Client: A loop arginine stands out among the lysines, glutamates and phenylalanines of this site on indole-3-glycerol phosphate synthase. The target sequence is: MTTILDQIFEEKRRDVNQLKMTLPVDELRKMVKDVPSCGDFKGALAGRECAVIAEVKFRSPSKGPLKKDLDPALIAESYEQNGAAAISVLTDRTFFGGEKLNLNIIRRVVALPLLRKDFILDAWQIYESRMLGADAILLIVAMLGENQLQEYLDLASALGMAALVEVHDRGELERALAAGADIVGINNRDLKTFVTDLNTSLELIGFIPRDRIAVTESGIRSREDIERLMAAGIGAFLIGETLMTAPDIGKKLRELLGNEGVAP

The starting nanobody is: EVQLVESGGGLVQPGGSLTLSCAASGFTFSDYIMAWYRQAPGKKRELVAGVASDGFTQYMDSVKGRFTISRDNAKNSVYLQMNSLRAEDTAVYYCAAIDIDDSGFDYWGQGTLVTVSS

A model of the two together, with the target as the first chain:
């Protein structure tokens, strides 16, 4: 109730409400009718033994290990060329350092499915995501009521988009499954305390039905981490920092995929 | 090069007070949530308090009303005022700079020991 996460949610709500005043949802509904069909985000993850959702993430230009001159398009092309199953694109400027325009830029240069990584708390944002060219959206169970989660899953499906439904504990997992989530993201980072622990994924995977896709988010540093998670039954991984801080992004992605490696 | 340097730890009696300081350099301080964590022997590291760049604060329940976190963006510093200290507050305290999206961009100090003992 009084966490920094709650403050982020309220600031995002205010921003969205202002955007709705300048572009009403009815206009977005009209605009999305003419956009091309979505890429198959779910199929891209399911079709691989080790599926990496590679994240395009910039820290502020004044900030350390990220290469300052990297173009979102060049990063996305490298991810596609080096075996990513999908690309995650940060679009929240204030909290993630992202940019909505990056979805447009990346859409034009790669065929991979695109996940919009943002705080979605209003149906308007789901229509906006479709219009921006996203193939999937992020829904965070901790930020949504039961009815909201169901409504947003149904809307994403009606618009042809997948949803990555992010959970942090068993209670949230049960809510995601009850709402019909096909793709469950286990975030190893506690959003209230910001502590990251890969054991969160190891503990929760046993409660996810085998006909659902489990994605591990946060804290993945190495091929060894991926192999440990794969041994527990997880086949999809959202990875940003480890890729974006590597001297050679393409080489790091191939290493994480085990490109010398063989299917288990 | 990123540095977070904690100071102010030490031995204090139950009911006493202590101020921890953390001096930050090598990154854009105002872009980060600043936080204090603690870890007692054999226990998990836990968030004690956090402060967003706009001054919004968060506290764990057991320290609320006793501890105050603050930041000075001009000095790139974060502080933890600890009052009414208890034996259970004994731990190594870590300063951290937190990136809300990806823990790989988080920065951590080396820690400063606080011992509450008679």
């Amino acid at each position: 109730m009084t966490t920094i996460l709650d403050q982020i949610f309220e600031e995002k709500r205010r921003d969205v409400n202002q955007l709705k005043m300048t572009l009403p949802v009815d206009e977005l509904r009209k605009m999305v009718k003419d956009v091309p069909s979505c890429g198959d985000f779910k199929g891209a993850l399911a079709g691989r033994e080790c599926a990496v959702i590679a994240e395009v993430k910039f820290r502020s230009p004044s900030k350390g290990p990220l290469k300052k001159d990297l173009d979102p398009a060049l990063i996305a092309e490298s991810y596609e060329q080096n075996g990513a199953a999908a690309i995650s694109v940060l679009t929240d400027r204030t909290f993630f350092g992202g940019e909505k325009l990056n979805l447009n830029i990346i859409r034009r240069v790669v065929a991979l499915p695109l996940l919009r990584k943002d705080f979605i708390l209003d149906a308007w944002q789901i229509y906006e995501s479709r219009m921006l060219g996203a193939d999937a959206i992020l829904l965070i169970v901790a930020m949504l009521g039961e009815n909201q989660l169901q409504e947003y899953l149904d809307l994403a499906s009606a618009l042809g988009m997948a949803a990555l439904v992010e959970v942090h504990d068993r209670g949230e997992l049960e809510r995601a499954l009850a709402a019909g989530a096909d793709i469950v993201g286990i975030n190893n980072r506690d959003l209230k305390t910001f502590v990251t622990d890969l054991n969160t994924s190891l503990e929760l995977i046993g409660f996810i039905p085998r006909d659902r896709i489990a994605v591990t988010e946060s804290g993945i540093r190495s091929r060894e981490d991926i192999e440990r998670l794969m041994a527990a039954g997880i086949g999809a991984f959202l990875i940003g920092e480890t890729l974006m801080t590597a001297p050679d992004i393409g080489k790091k992605l191939r290493e994480l995929l085990g490109n010398e490696g063989v299917a288990p | 090069e990123v540095q977070l340097v904690e100071s102010g730890g030490g031995l204090v009696q139950p009911g006493g007070s202590l101020t921890l300081s953390c001096a930050a350099s090598g990154f854009t301080f105002s872009d980060y949530i600043m936080a204090w964590y603690r870890q007692a022997p054999g226990k998990k590291r836990e968030l004690v308090a956090g402060v967003a760049s706009d001054g919004f604060t968060q506290y764990m329940d057991s320290v609320k009303g006793r501890f105050t976190i603050s930041r000075d963006n001009a000095k790139n510093s974060v502080y933890l005022q600890m009052n009414s200290l208890r034996a259970e507050d004994t731990a190594v305290y870590y300063c951290a700079a937190i990136d809300i999206d990806d823990s790989g961009f988080d920065y951590w100090g080396q820690g400063t020991l606080v011992t509450v003992s008679s």

Consultant: All the structures and binding effects here are computed, not measured.

Client: What does the binder mutant Y32F/D106R do?

Consultant: It ranks far lower than the start, with no reliable pose. In CDR3, binder D106 forms a salt bridge with that arginine, target R189, so reversing its charge plausibly brings repulsion. Binder Y32 in CDR1 only grazes target R59, but its share cannot be separated.

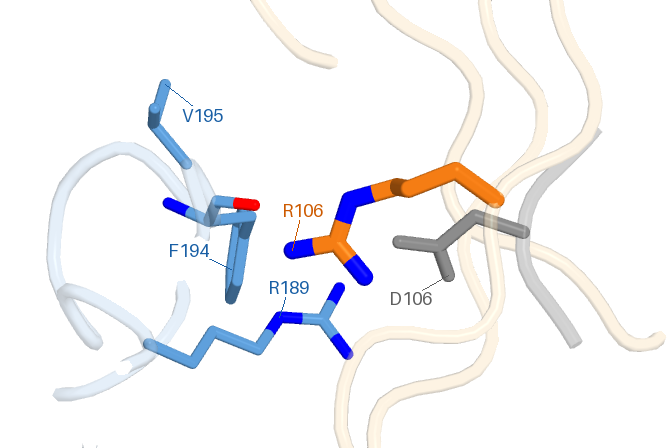
D106R on the earlier pose, with the old side chain gray, the new one orange and target R189, F194 and V195 blue. Only one of the repeated predictions is pictured each time, with dashes for its possible hydrogen bonds; only those that persist from model to model count as bonds in the text.

Client: And Q58W/F105H?

Consultant: Predicted affinity falls, and the pose is uncertain. Binder Q58 in CDR2 hydrogen-bonds to the backbone of target I4 and K192, a bridge tryptophan probably cannot reproduce. Histidine may also weaken the packing of CDR3's F105 against target K57 and E241.

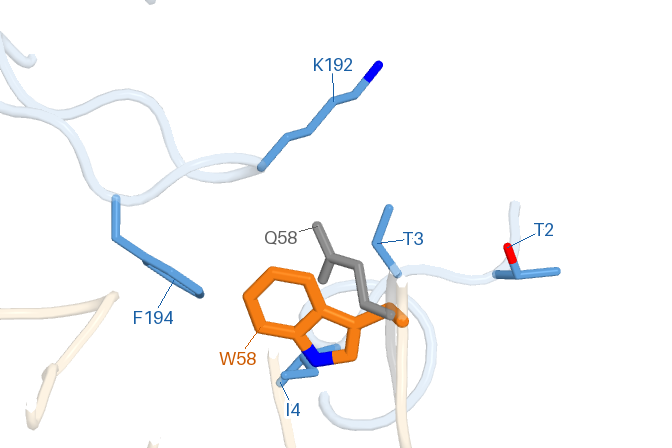
Q58W on the earlier pose, near target T3, I4 and K192.

Client: What about Q58D/D102Y?

Consultant: That is a large predicted loss, with no dependable pose. Aspartate lacks glutamine's hydrogen-bond donor. Binder D102 in CDR3 lies against target K57 and E241, where tyrosine may be too bulky. Either substitution could be responsible.

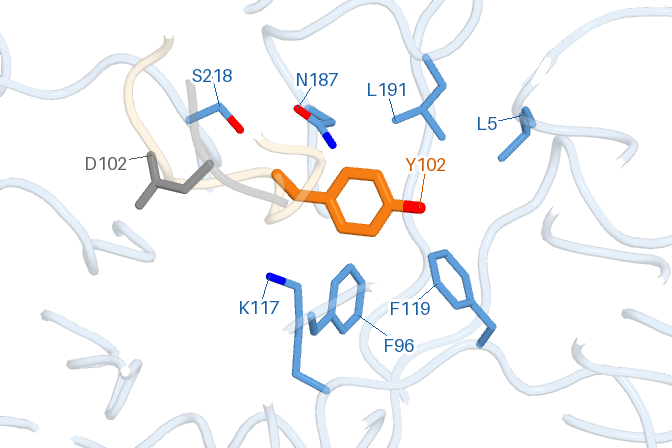
D102Y on the earlier pose, near target K117, F119 and N187.

Client: How does A52E fare?

Consultant: It is expected to be a much weaker binder. This CDR2 alanine just brushes target I4. The mutant has no clear pose, but a long, charged side chain probably fits poorly beside that hydrophobic residue.

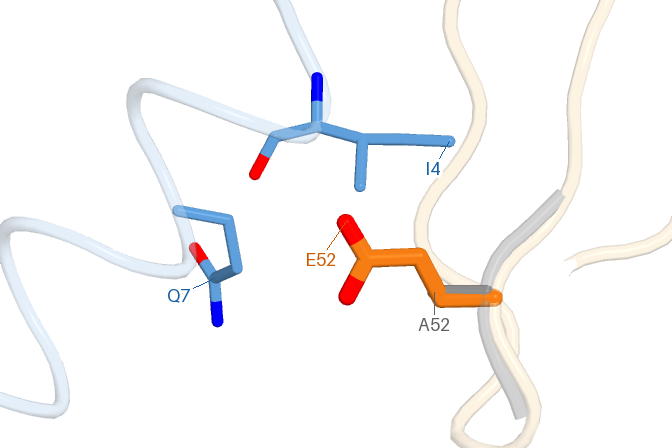
A52E on the earlier pose, near target I4 and Q7.

Client: And I100A/G104Y, both in CDR3?

Consultant: Predicted affinity falls sharply. Binder I100 nestles among target I8, F95, F96 and F194, a hydrophobic cluster alanine would underfill. Binder G104 skims target R221 and E241, where tyrosine might crowd. With no trustworthy pose, both explanations are tentative.

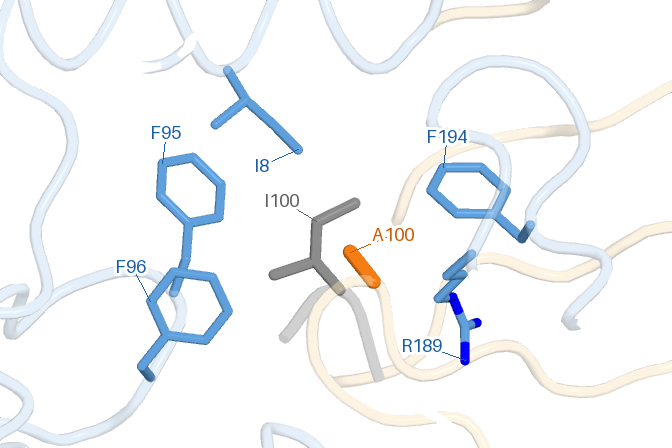
I100A with target I8, F95, F96 and F194.

Client: What happens with Y32R/D101N?

Consultant: It ranks about level with the start. In CDR3, N101 loses aspartate's salt bridges to target K57 and K117, but escapes the like charge of target E55 and still packs against L90 and F96. Binder R32 sits near the similarly charged target R59, while binder D102 gains a bridge to target K57. These effects may cancel.

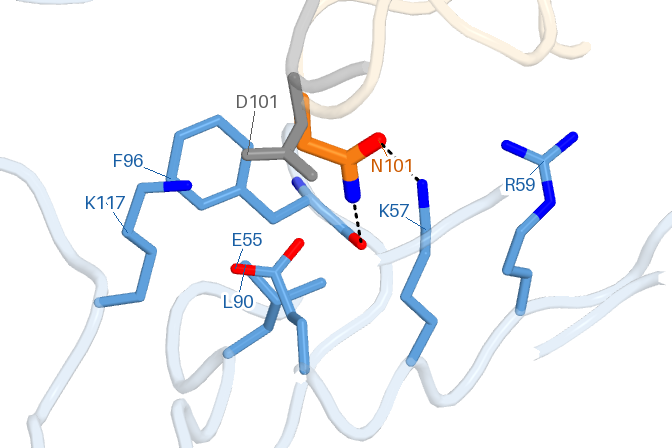
D101N with target E55, K57, L90, F96 and K117.

Client: And D31T/G104L?

Consultant: Predicted affinity hardly moves. Both original residues make only glancing contact. T31 in CDR1 adds a backbone hydrogen bond to target R59, and binder L104 meets target G219, R221 and T242. The added contacts bring no evident benefit.

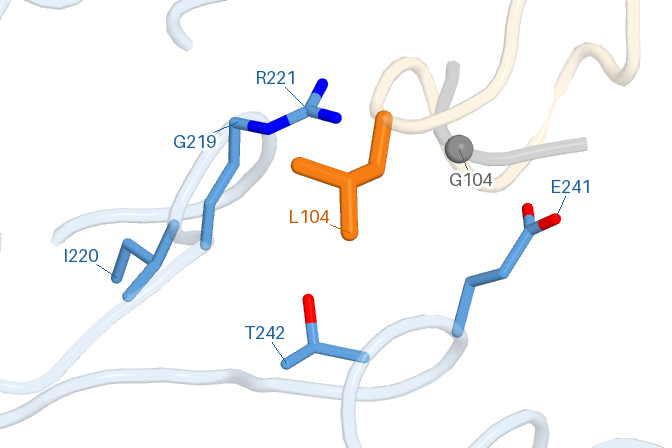
G104L with target G219, R221 and T242.

Client: What does D106Y do alone?

Consultant: It brings a large predicted loss and leaves no convincing pose. This isolates binder position 106 and suggests that its salt bridge to target R189 matters, although tyrosine's bulk could also hurt.

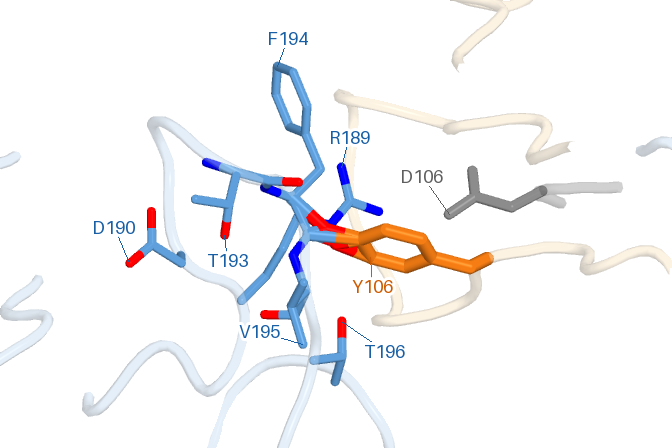
D106Y with target R189, D190 and F194.

Client: How about I98W/D101V?

Consultant: That mutant ranks much lower, and its placement is unresolved. CDR3's I98 rests against target F194, where tryptophan may not fit. Valine at binder 101 offers target K57 and K117 neither charge nor hydrogen bonds, so both substitutions are suspects.

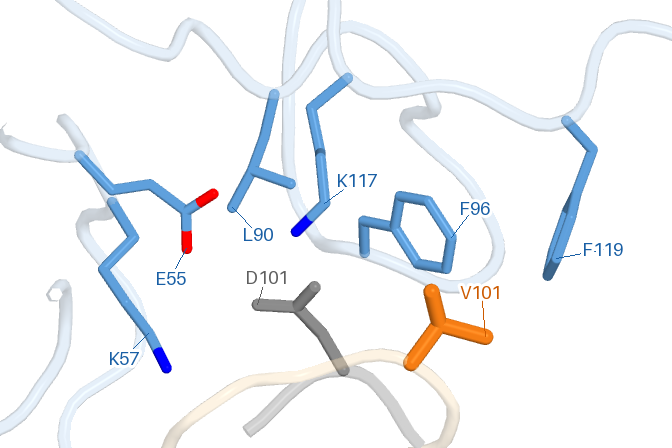
D101V with target E55, K57 and K117.

Client: And Y32P/D101N?

Consultant: The ranking is essentially unchanged. Binder P32 has no lasting contact, while N101 hydrogen-bonds to target E55 and K117, perhaps offsetting its lost salt bridges. Nearby, binder D102 gains a bridge to target K117, and binder S103 loses its contacts with target R189 and T196.

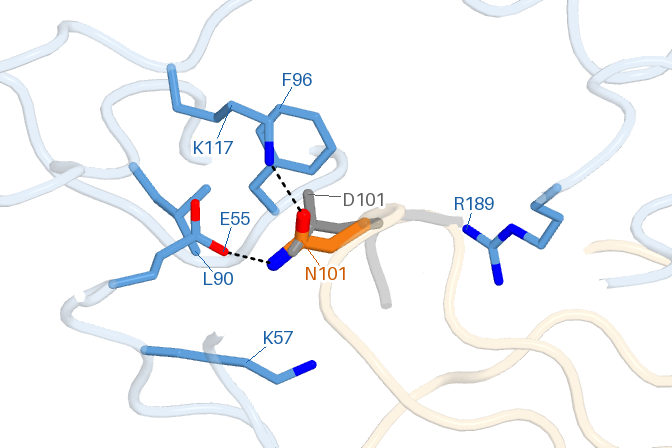
D101N with target E55, K117 and R189.

Client: What about D99W?

Consultant: There is no clear predicted gain or loss, so the start remains the current lead. This CDR3 position trades salt bridges with target K57 and R59 for added packing against P61, keeping its R59 packing and its backbone hydrogen bond to R189. Packing apparently can replace charge here.

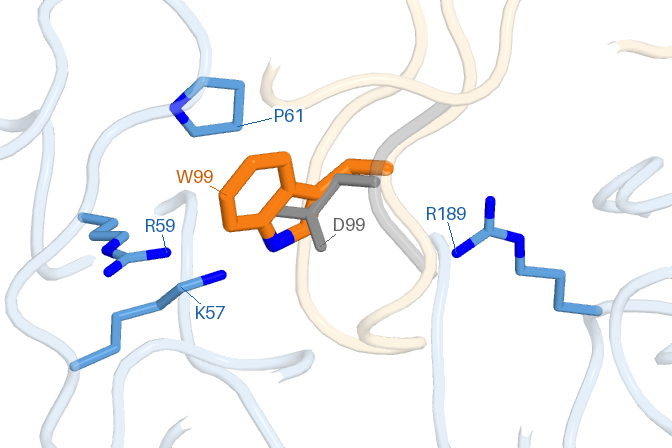
D99W with target K57, R59, P61 and R189.

Client: And D31F/D102N?

Consultant: Predicted affinity rises, and this becomes the current lead. Binder F31 lies against target R59, which aspartate only grazed. Binder D102 sat near the acidic target E55, whereas N102 hydrogen-bonds to target K117, E166, E217 and, through its backbone, S218. A neutral amide plausibly suits this glutamate-rich pocket, but neither substitution can take sole credit.

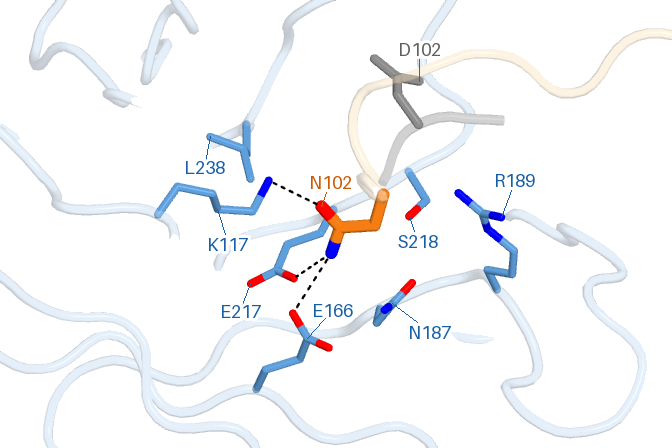
D102N with target K117, E166, N187, E217 and S218.

Client: What does D54Q do on that background?

Consultant: It gives a large predicted gain and joins the current lead. In CDR2, D54 was close to the like-charged target E11, while Q54 packs against target F95. Neighbouring binder F56 gains contact with target I8 and E11, and binder T57's backbone bonds to target Q7. Relieving repulsion probably lets the loop settle against the helix.

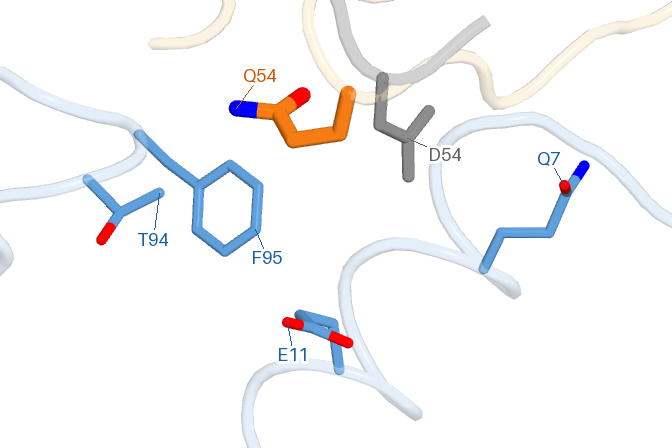
D54Q with target Q7, E11, T94 and F95.

Client: And G104K/F105S?

Consultant: It ranks far below the current lead. There, binder F105 packs against target R221, E241 and T242, whereas serine scarcely reaches E241. Binder K104 adds hydrogen bonds to target E241 and T245, but binder F31 loses target T94, F95 and F96. Lost aromatic packing is a plausible cause, though the substitutions are not separated.

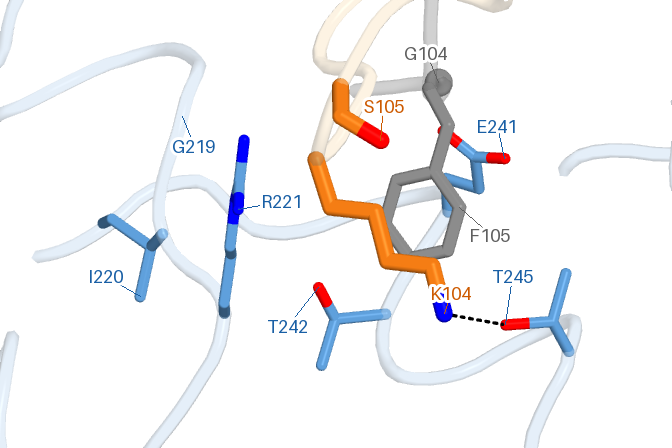
G104K/F105S, with the old binder on the new pose, near target R221, E241, T242 and T245.

Client: How does F27V compare?

Consultant: Predicted affinity holds about steady, and the substitution is not kept. CDR1's F27 leans on target P61 and valine nearly loses that contact, suggesting it contributes little.

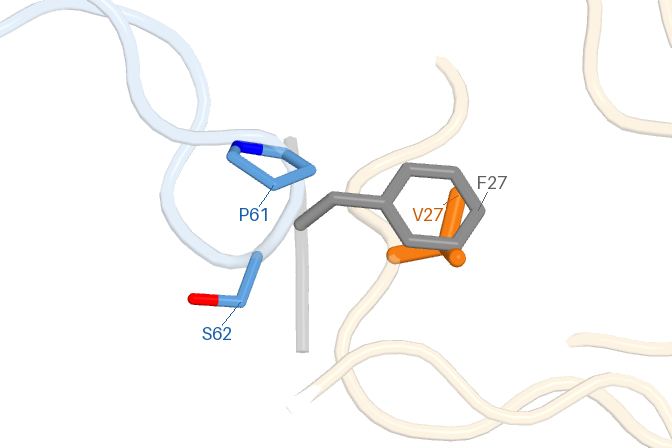
F27V with target P61 and S62.

Client: What about Q58M/I100L?

Consultant: Expect a much weaker binder. M58 still touches target I4 but loses the hydrogen bonds to the I4 and K192 backbones. Binder L100 retains target I8, F95 and F96 but loses its backbone bond to R189, and binder F31 again leaves target T94, F95 and F96. Polar bonds, side-chain shape or both may be responsible.

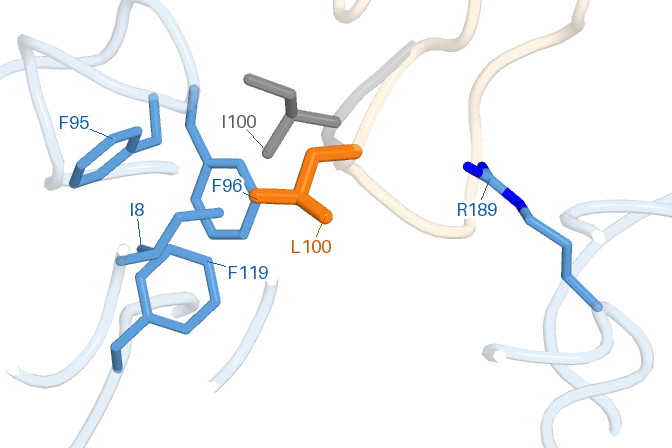
I100L with target I8, F95, F96 and R189.

Client: And Q54G?

Consultant: It ranks lower. Glycine gives up the packing against target F95. Since it too is uncharged, glutamine's benefit probably goes beyond removing an acid, though glycine may also loosen the loop.

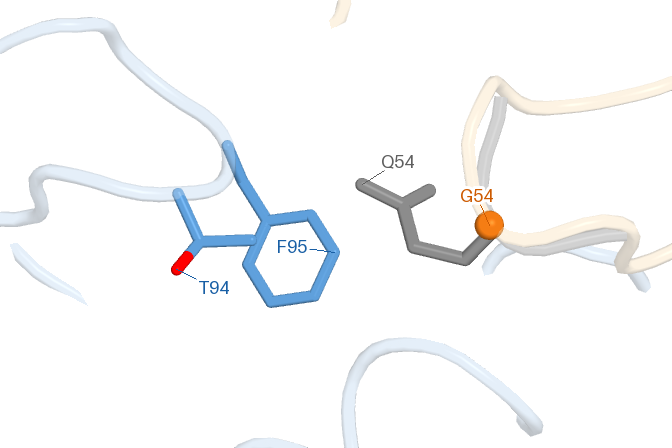
Q54G with target T94 and F95.

Client: Which design is best overall?

Consultant: D31F/D54Q/D102N, which ranks far higher than the start and has a confidently predicted interface. Its sequence is: EVQLVESGGGLVQPGGSLTLSCAASGFTFSFYIMAWYRQAPGKKRELVAGVASQGFTQYMDSVKGRFTISRDNAKNSVYLQMNSLRAEDTAVYYCAAIDIDNSGFDYWGQGTLVTVSS

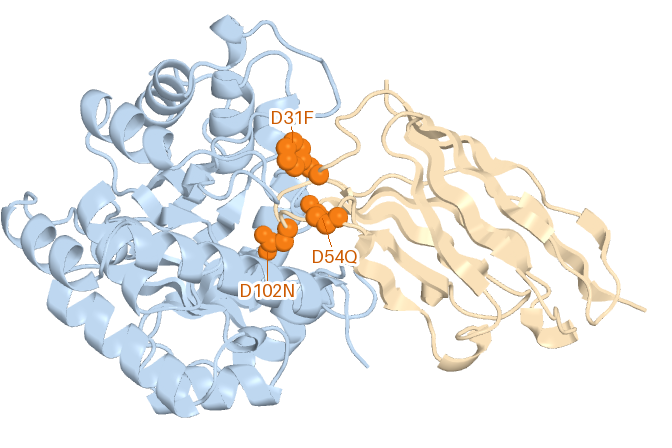
The final complex, with the target pale blue, the binder pale orange and the D31F/D54Q/D102N side chains as orange spheres.

Client: So what does this target want from a binder?

Consultant: The predictions favor hydrophobic cover for target I4, I8, F95, F96 and F194, supplied by binder F31, I33, F56, I98 and I100, plus an aromatic at binder 105 against target R221, E241 and T242. They favor an acid at binder 106 facing target R189, and neutral amides at binder 54 beside target F95, at 58 against the target backbone, and at 102 in the charged pocket. Single substitutions support 54 and 106, while the cases for 31, 58, 98, 100, 102 and 105 rest on pairs, and those for 33 and 56 on contacts alone.

Binder 27 and 99 tolerate the changes tried, as apparently does 32, and 101 seems best kept polar. The predictions disfavor an acid at 52 or 54, glycine at 54 and giving up the acid at 106. Extra contacts alone do not ensure a predicted gain.